An exposed surface of β-strands poses a mixed chemical problem. Its free backbone groups need hydrogen-bond partners, its leucine and methionine side chains need nonpolar cover, and the threonines and charged residues among them are costly to bury carelessly. The site considered here is of this kind and belongs to a carboxypeptidase-like regulatory domain-containing protein from Polyangium, possibly represented by a single domain. All structures and effects on binding come from structure prediction and are presumably reasonable guesses, not measurements.

Target sequence: MGKIRAAMVSLALVSIAPRAEAQDASLAGYVREAPSLRAVPAMTVRLLAPPGARQPEMLTLTNVQGQFRFSSLSPGSYMLEVLQGTHVVSREIVEVSGEATKDVIVRRVP

Starting binder, a 72-residue miniprotein: SSELEKFFKFLQKEAKRIKTKEEFREQIAEYLSQSPISLEDLRKIHEELKKEAKSGSPGYEILLEVLEEIVS

Predicted structure:
């Protein structure tokens, strides 16, 4: 009796949920300002996948060393935007596969 | 959602301590550098914090102002 019930329960565990695509890529880098090349802390960094991609728009801020990092990304072509307030001060296409790096030089507005 | 709740509580806790926009941006930056967030989720957190705003809390007002700058 217990063996039959246990087997019935086990057979019900077939997953029918779609699995997310592989999300093991990352993008990291530094934001520095021209012309001094000093680190720029607390800058908003947005990462946008192409239209139709399942990757949502991601956001982070630079730390005190000017570093940013995105993890758990699907590989692909992304738009990397750095913002001062509401102003996009840098917009670049970045190819992400594996552990990608991208350093950004910005010109801050007064 | 559990990660979003952790971030929400982190923000509320820091609002009791932090007194400047600069320090708040630094703490948010440190948190998000290790746990990036979707813009959609950050907007949700901002709206939820607005709903729970308590008048007369200077740190909470600073938090709302910083988040407005980030999501706008």
């Amino acid at each position: 009796m217990g063996k039959i019930r246990a087997a019935m329960v086990s057979l019900a565990l077939v997953s029918i949920a779609p699995r997310a695509e592989a999300q093991d890529a990352s993008l990291a880098g530094y934001v520095r300002e021209a012309p001094s090349l000093r680190a720029v802390p607390a800058m908003t960094v947005r990462l946008l996948a192409p239209p139709g991609a399942r990757q949502p728009e991601m956001l982070t801020l630079t730390n005190v060393q000017g570093q940013f990092r995105f993890s758990s990304l699907s590989p692909g072509s992304y738009m990397l935007e750095v913002l001062q307030g509401t102003h996009v001060v840098s917009r670049e296409i970045v190819e992400v596969s594996g552990e990608a790096t991208k350093d950004v030089i910005v010109r801050r507005v007064p | 959602s559990s990660e979003l709740e952790k971030f929400f509580k982190f923000l509320q806790k820091e609002a009791k301590r932090i007194k400047t926009k600069e320090e708040f941006r630094e703490q948010i930056a440190e948190y998000l550098s290790q746990s990036p967030i979707s813009l959609e989720d950050l907007r949700k957190i901002h709206e939820e914090l607005k709903k729970e705003a308590k008048s007369g809390s200077p740190g909470y007002e600073i938090l709302l102002e910083v988040l407005e700058e980030i999501v706008s």

The binder meets the target with its second helix, the following loop, and its third and fourth helices. The backbones of binder I37 and L39 pair with those of target L59 and E57, while binder A29, L42 and I70 cover target L59 and L61. Substitutions always refer to the binder. Each candidate is built on the running best, initially the starting design, and compared with it.

Candidate 1 carries L32F, I37T and S72E. The original L32 hydrogen-bonds through its backbone to target T60, I37 pairs with target L59, and S72 grazes target T86. The predicted hold on the target is neither tighter nor looser, so the starting design stays. Both backbone interactions survive, F32 adds packing on target L59 and T60, and E72 rests on target T86. Binder R43 also comes near target R46, and repulsion between them may offset the extra packing.

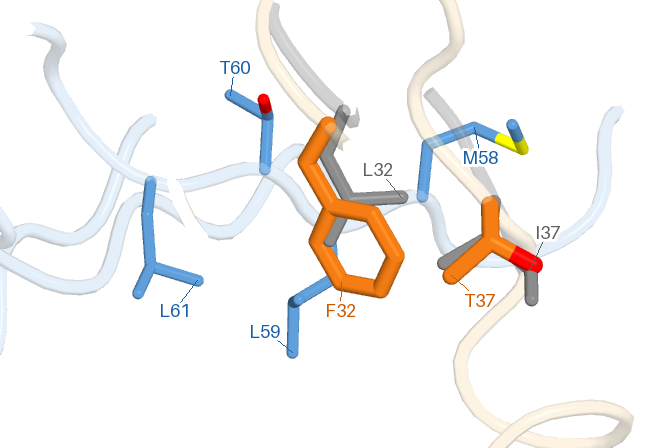
L32F and I37T beside target M58, L59, T60 and L61, with old side chains in gray, new ones in orange and target residues in blue. Throughout, dashed lines are the polar contacts of just the one model drawn; the text goes by what most predictions agree on, which may be fewer bonds.

Candidate 2 combines P36L and I37V. P36 lies against target T60 and F70, just ahead of the backbone pairing made by I37. Given these substitutions, the binder is predicted to bind worse, and they are dropped. No reliable bound arrangement emerges. Proline restricts the backbone, so its removal may loosen the pairing loop, although the valine could also contribute.

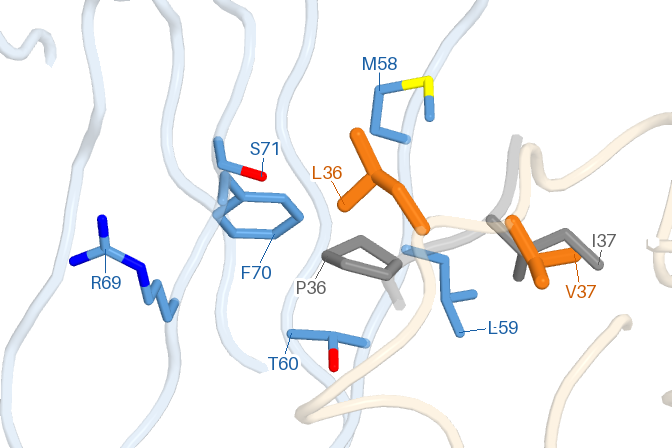
P36L and I37V near target M58, L59, T60, R69 and F70.

Candidate 3 makes I37V, S38N and I70V. In the loop, I37 pairs with target L59 and S38 touches target P56, while I70 covers target L59 and L61. The set is predicted to be unfavorable and is not kept. The binder again cannot be placed with confidence. Each valine is one carbon smaller than the isoleucine it replaces, which might weaken nonpolar packing, but the three effects cannot be separated.

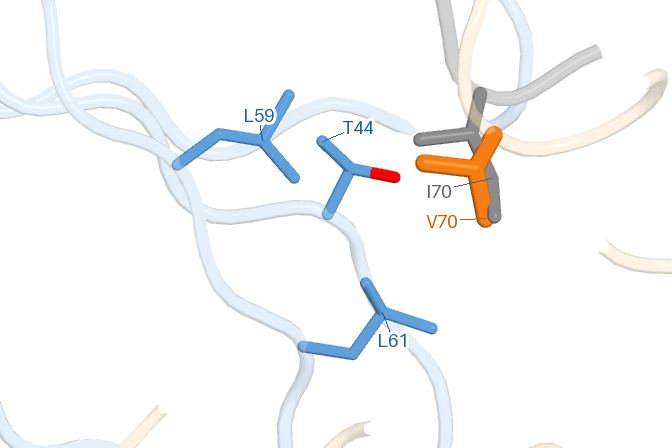
I70V with target T44, L59 and L61.

Candidate 4 introduces A29T, L39Y and E69D. A29 sits against target L61, L39 both packs and pairs with target E57, and E69 brushes target G85. In the model, these substitutions render the binder less sticky toward the target, and the starting design remains. The bound geometry is uncertain. A branched threonine or a bulky tyrosine could plausibly crowd a close-fitting position.

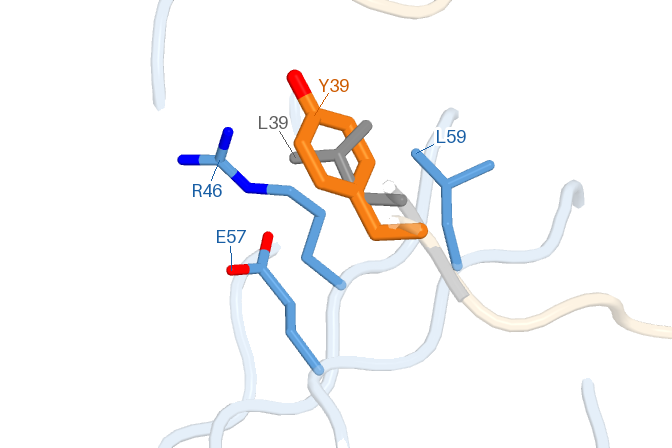
L39Y near target R46, E57 and L59.

Candidate 5 pairs E26F with I70L. E26 has no persistent target contact, and I70 lies on target L59 and L61. The computed binding outcome is a large gain, and this becomes the running best. F26 covers target P41, A42 and V64, a nonpolar patch far better suited to an aromatic ring than to a carboxylate. L70 packs on target T44 and L61 and makes a backbone hydrogen bond to target R46. Leucine branches farther from the backbone than isoleucine, which may allow this different fit. Either substitution, or both, could account for the gain.

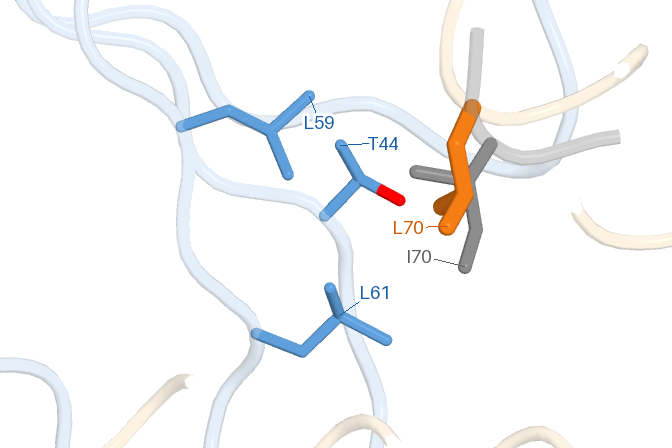
I70L with target T44, L59 and L61.

Candidate 6 carries L32Y and I37E, at residues that hydrogen-bond to target T60 and L59, respectively. It would seem that they leave predicted affinity much lower, and they are discarded. No dependable complex is obtained. Phenylalanine and threonine were tolerated together at these positions, so the added hydroxyl or the negative charge may be hard to accommodate near the target's leucines.

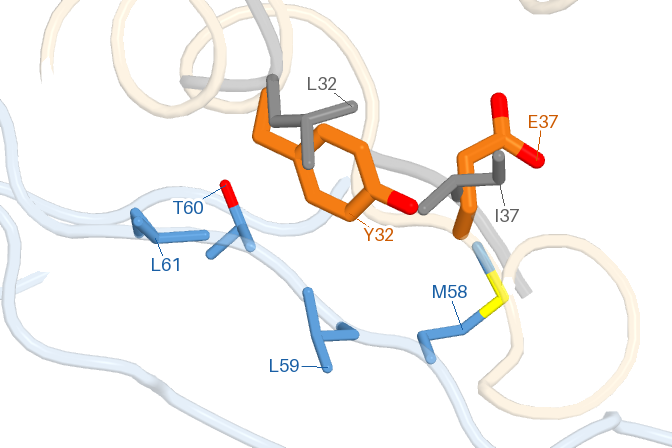
L32Y and I37E, laid onto the earlier design's pose, beside target M58, L59, T60 and L61.

Candidate 7 makes L39F, L42M and S72T. L39 contacts target E57, L42 packs on target L59, and S72 now has a backbone hydrogen bond to target R46. The modelled hold is looser, so the running best stands. F39 keeps the pairing and reaches target R46, and M42 still touches target L59. However, T72 rests on target T86 without the bond to R46, and binder L32 loses its bond to target T60. The added packing apparently does not repay these lost hydrogen bonds.

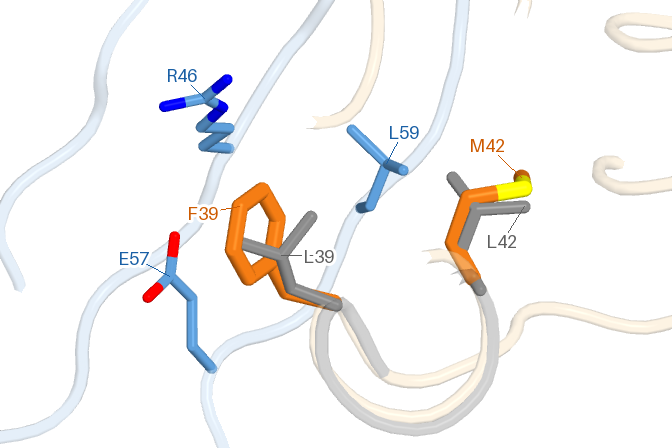
L39F and L42M with target R46, E57 and L59.

Candidate 8 combines E30Q and L70I. E30 only skims target N63 and V64, whereas L70 engages target T44, L61 and R46. So altered, the binder is expected to bind far worse, and neither substitution is retained. Q30 has no lasting contact. I70 returns to target L59 and L61, giving up T44 and R46, and binder P36 loses target F70. Because F26 is still present, the result suggests that leucine contributed to the earlier gain, though E30Q prevents a clean test.

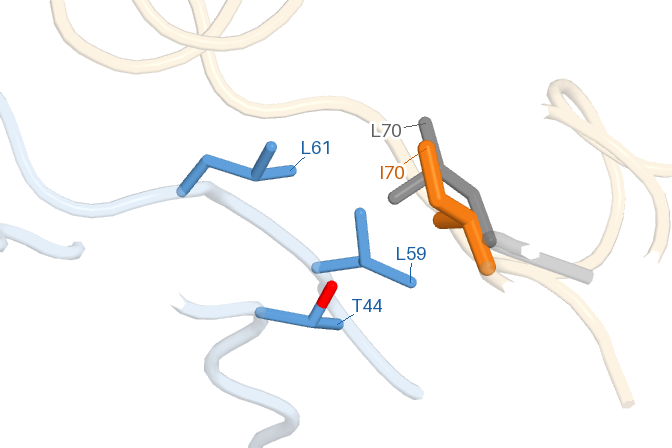
L70I with target T44, L59 and L61.

Candidate 9 applies E30D and L70P to the same lightly touching glutamate and well-packed leucine. The pair is computed to be strongly unfavorable and is set aside. D30 grazes target N63, and P70 touches only target L59. Binder S33 gains a backbone hydrogen bond to target T60 and binder L39 reaches target L59, evidently without compensating. Proline lacks leucine's reach and may also distort the end of the fourth helix.

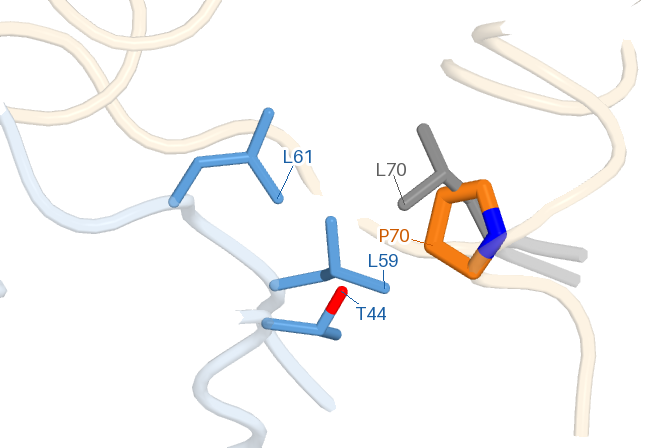
L70P with target T44, L59 and L61.

Candidate 10 carries R25H and L70N. R25 hydrogen-bonds to the backbone of target A42 and to T44, and packs on L61, sharing the last two partners with binder L70. These substitutions render the modelled binder much less sticky and are dropped. Its position on the target is unresolved. Histidine probably cannot span arginine's distance, and asparagine puts a polar amide where leucine supplied nonpolar cover.

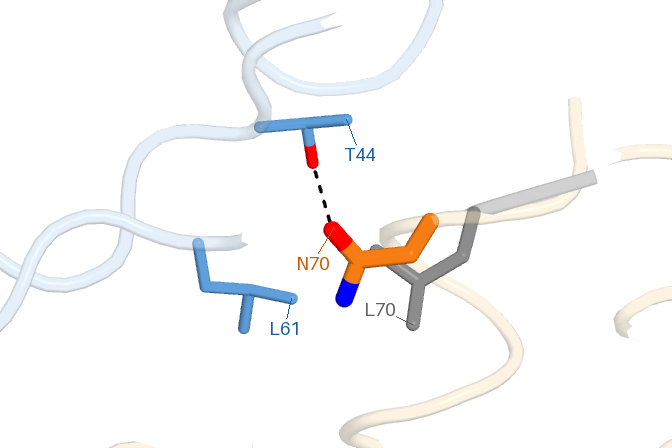
L70N near target T44 and L61.

Candidate 11 makes R25Q, L32S and L70M, altering both residues that meet target T44 and L61 and the one bonded to target T60. Against the running best, the predicted outcome is a large loss, so nothing carries forward. Q25 merely packs on target A42, while S32 touches and hydrogen-bonds to T60. M70 covers target L59 and L61, much as isoleucine did. Binder I28 and L39 gain packing, but neither position 70 nor S72 now bonds to target R46. Nonpolar character alone appears insufficient at position 70, although the lost arginine bonds may matter as much.

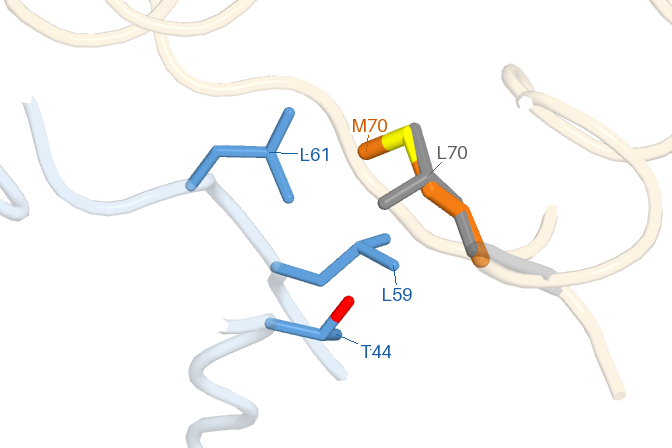
L70M with target T44, L59 and L61, the old binder laid onto the new pose.

Candidate 12 introduces E30K, S38T and E69F. S38 rests on target P56, E30 skims target N63 and V64, and E69 skims target G85 and T86. Computed affinity appears to end up much lower, and the running best is unchanged. No trustworthy pose results. The modest original contacts do not explain so large an effect.

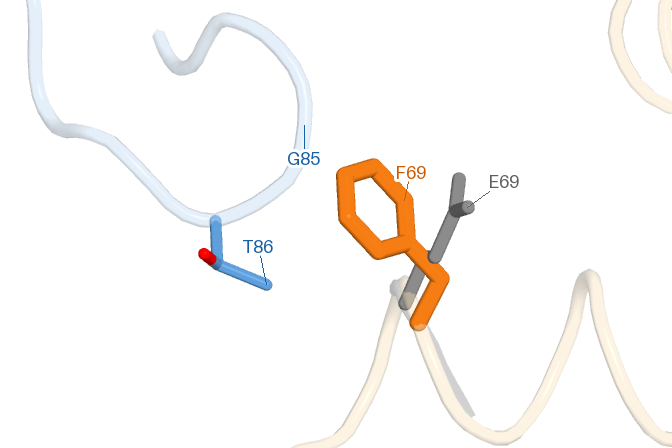
E69F, laid onto the earlier design's pose, near target G85 and T86.

Candidate 13 combines R25K, L32E and P36H. R25 bonds to target A42 and T44, L32 bonds to T60, and P36 lies on T60 and F70. The predicted hold is far looser, and the set is discarded. The model finds no convincing placement. Lysine preserves charge but lacks arginine's broad hydrogen-bonding group, glutamate brings charge near a nonpolar surface, and histidine removes proline's constraint. Any of these could be responsible.

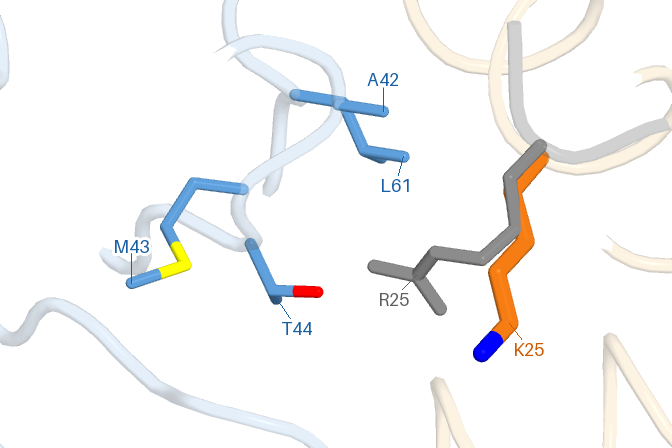
R25K, laid onto the earlier design's pose, near target A42, M43, T44 and L61.

Candidate 14 makes E30V, I37F and E69F, replacing the two glutamates at the interface rim and the isoleucine paired with target L59. With these, the binder is expected to bind far worse, and none is kept. Its docking is again uncertain. As in candidate 12, two acidic residues are removed, which might weaken attraction to the target's arginines or destabilize the binder. The bulky F37 is another possible cause.

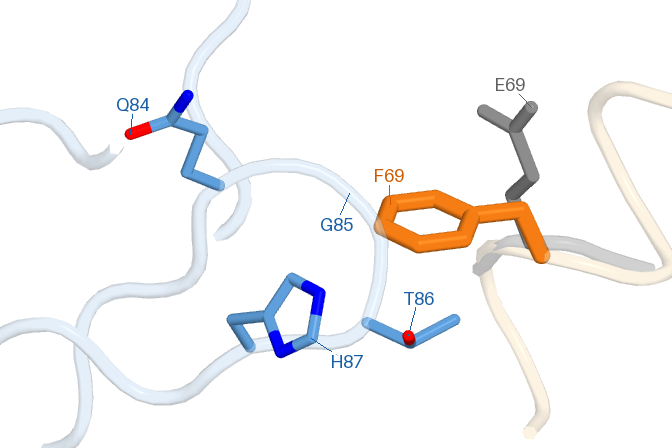
E69F, laid onto the earlier design's pose, beside target Q84, G85, T86 and H87.

Candidate 15 carries Q27K, I37L and S38P. Q27 makes no regular contact, I37 pairs with target L59, and S38 touches target P56. The combination is predicted to be favorable and becomes the running best. K27 stays clear of the target, L37 preserves the pairing, and P38 covers target M58 as well as P56. Binder S33 and L39 gain packing on target N63 and R46, respectively. Proline may both supply a nonpolar face and stiffen the loop between its paired residues, though its contribution is not isolated.

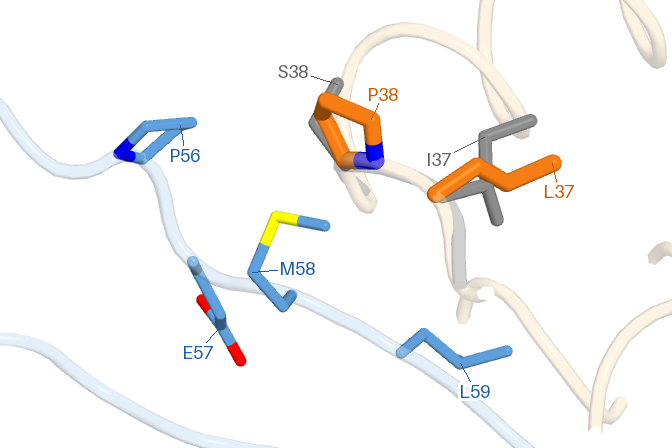
S38P and I37L along target P56, E57, M58 and L59.

Candidate 16 introduces A15G, Q34E and K51R, all at residues without steady target contact. They render the modelled binder no more or less sticky, so the running best stays. E34 forms a salt bridge with target R69, and binder I28 gains packing on target L61 as binder R25 loses it. G15 and R51 remain uninvolved. An exposed salt bridge competes with water and may be worth little, or the glycine may offset it by weakening the first helix.

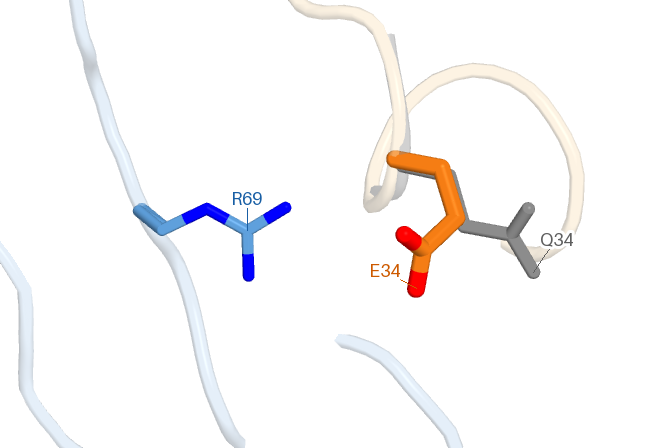
Q34E with target R69, the old binder laid onto the new pose.

Candidate 17 makes A29S, L32W and L37A. A29 packs on target A42 and L61, L32 bonds to T60 and touches L61, and L37 pairs with L59. The computed outcome relative to the running best is a large loss, and the substitutions are dropped. W32 spreads over target L59, T60 and L61, A37 keeps the pairing, and binder F26 and I28 gain packing. Yet S29 loses target A42, binder S33 and L39 lose their recent contacts, and the bond from binder L70 to target R46 disappears, as does that at position 32. The large indole may shift the binder out of its former fit.

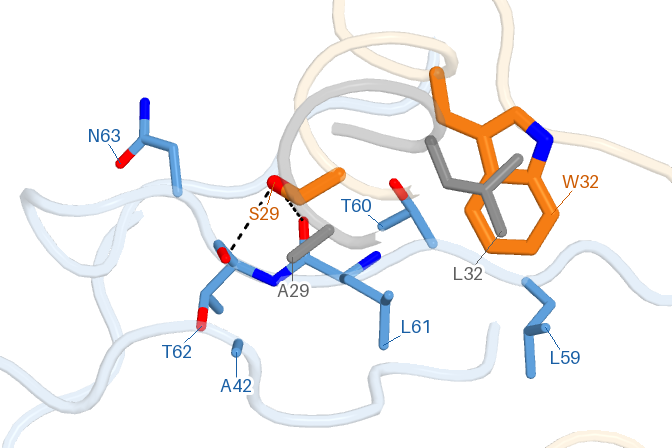
L32W and A29S near target A42, L59, T60, L61 and N63.

Candidate 18 combines L4A, T20P and Q34E, none of whose original residues consistently touches the target. It would seem that they leave predicted affinity higher, and this becomes the running best. The new residues make no steady contact either, and E34 shows no salt bridge this time. The contacts do not explain the gain, which might arise within the binder's own fold.

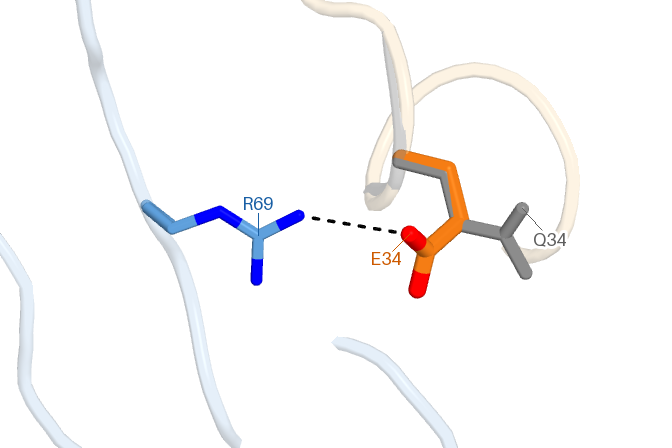
Q34E and target R69.

Candidate 18 is the best design overall, with a confidently modelled interface and predicted binding far better than at the start. It carries L4A, T20P, E26F, Q27K, Q34E, I37L, S38P and I70L.

Final binder: SSEAEKFFKFLQKEAKRIKPKEEFRFKIAEYLSESPLPLEDLRKIHEELKKEAKSGSPGYEILLEVLEELVS

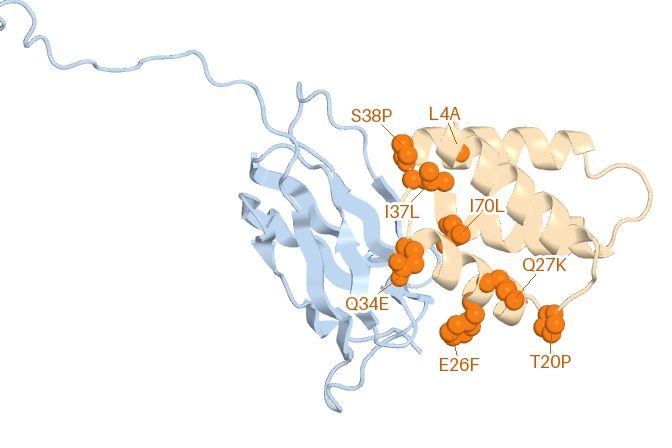
The whole final complex, with the target in pale blue, the binder in pale orange and side chains that differ from the start as orange spheres.

For this target, the predictions favor a binder that pairs its backbone with the target strand at E57 and L59 and covers the surrounding nonpolar surface. The favored binder loop has proline at 36 against target T60 and F70, leucines at 37 and 39, and proline at 38 over target P56 and M58. In the second helix, the preferred set is arginine at 25 to reach the backbone of target A42, phenylalanine at 26 over P41 and A42, a small alanine at 29, and leucine at 32 beside T60 and L61. Binder L42 covers target L59. Leucine at 70 fits against target T44 and L61, and its backbone, with that of binder S72, bonds to target R46.

The predictions argue against replacing binder R25, P36 or L70, placing charge at 32 or 37, enlarging 39, or removing the glutamates at 30 and 69. Because substitutions came in groups, these cautions apply most firmly to the combinations tried. Extra packing or a surface salt bridge does not by itself improve predicted binding, and the models favor additions that leave the existing backbone hydrogen bonds intact.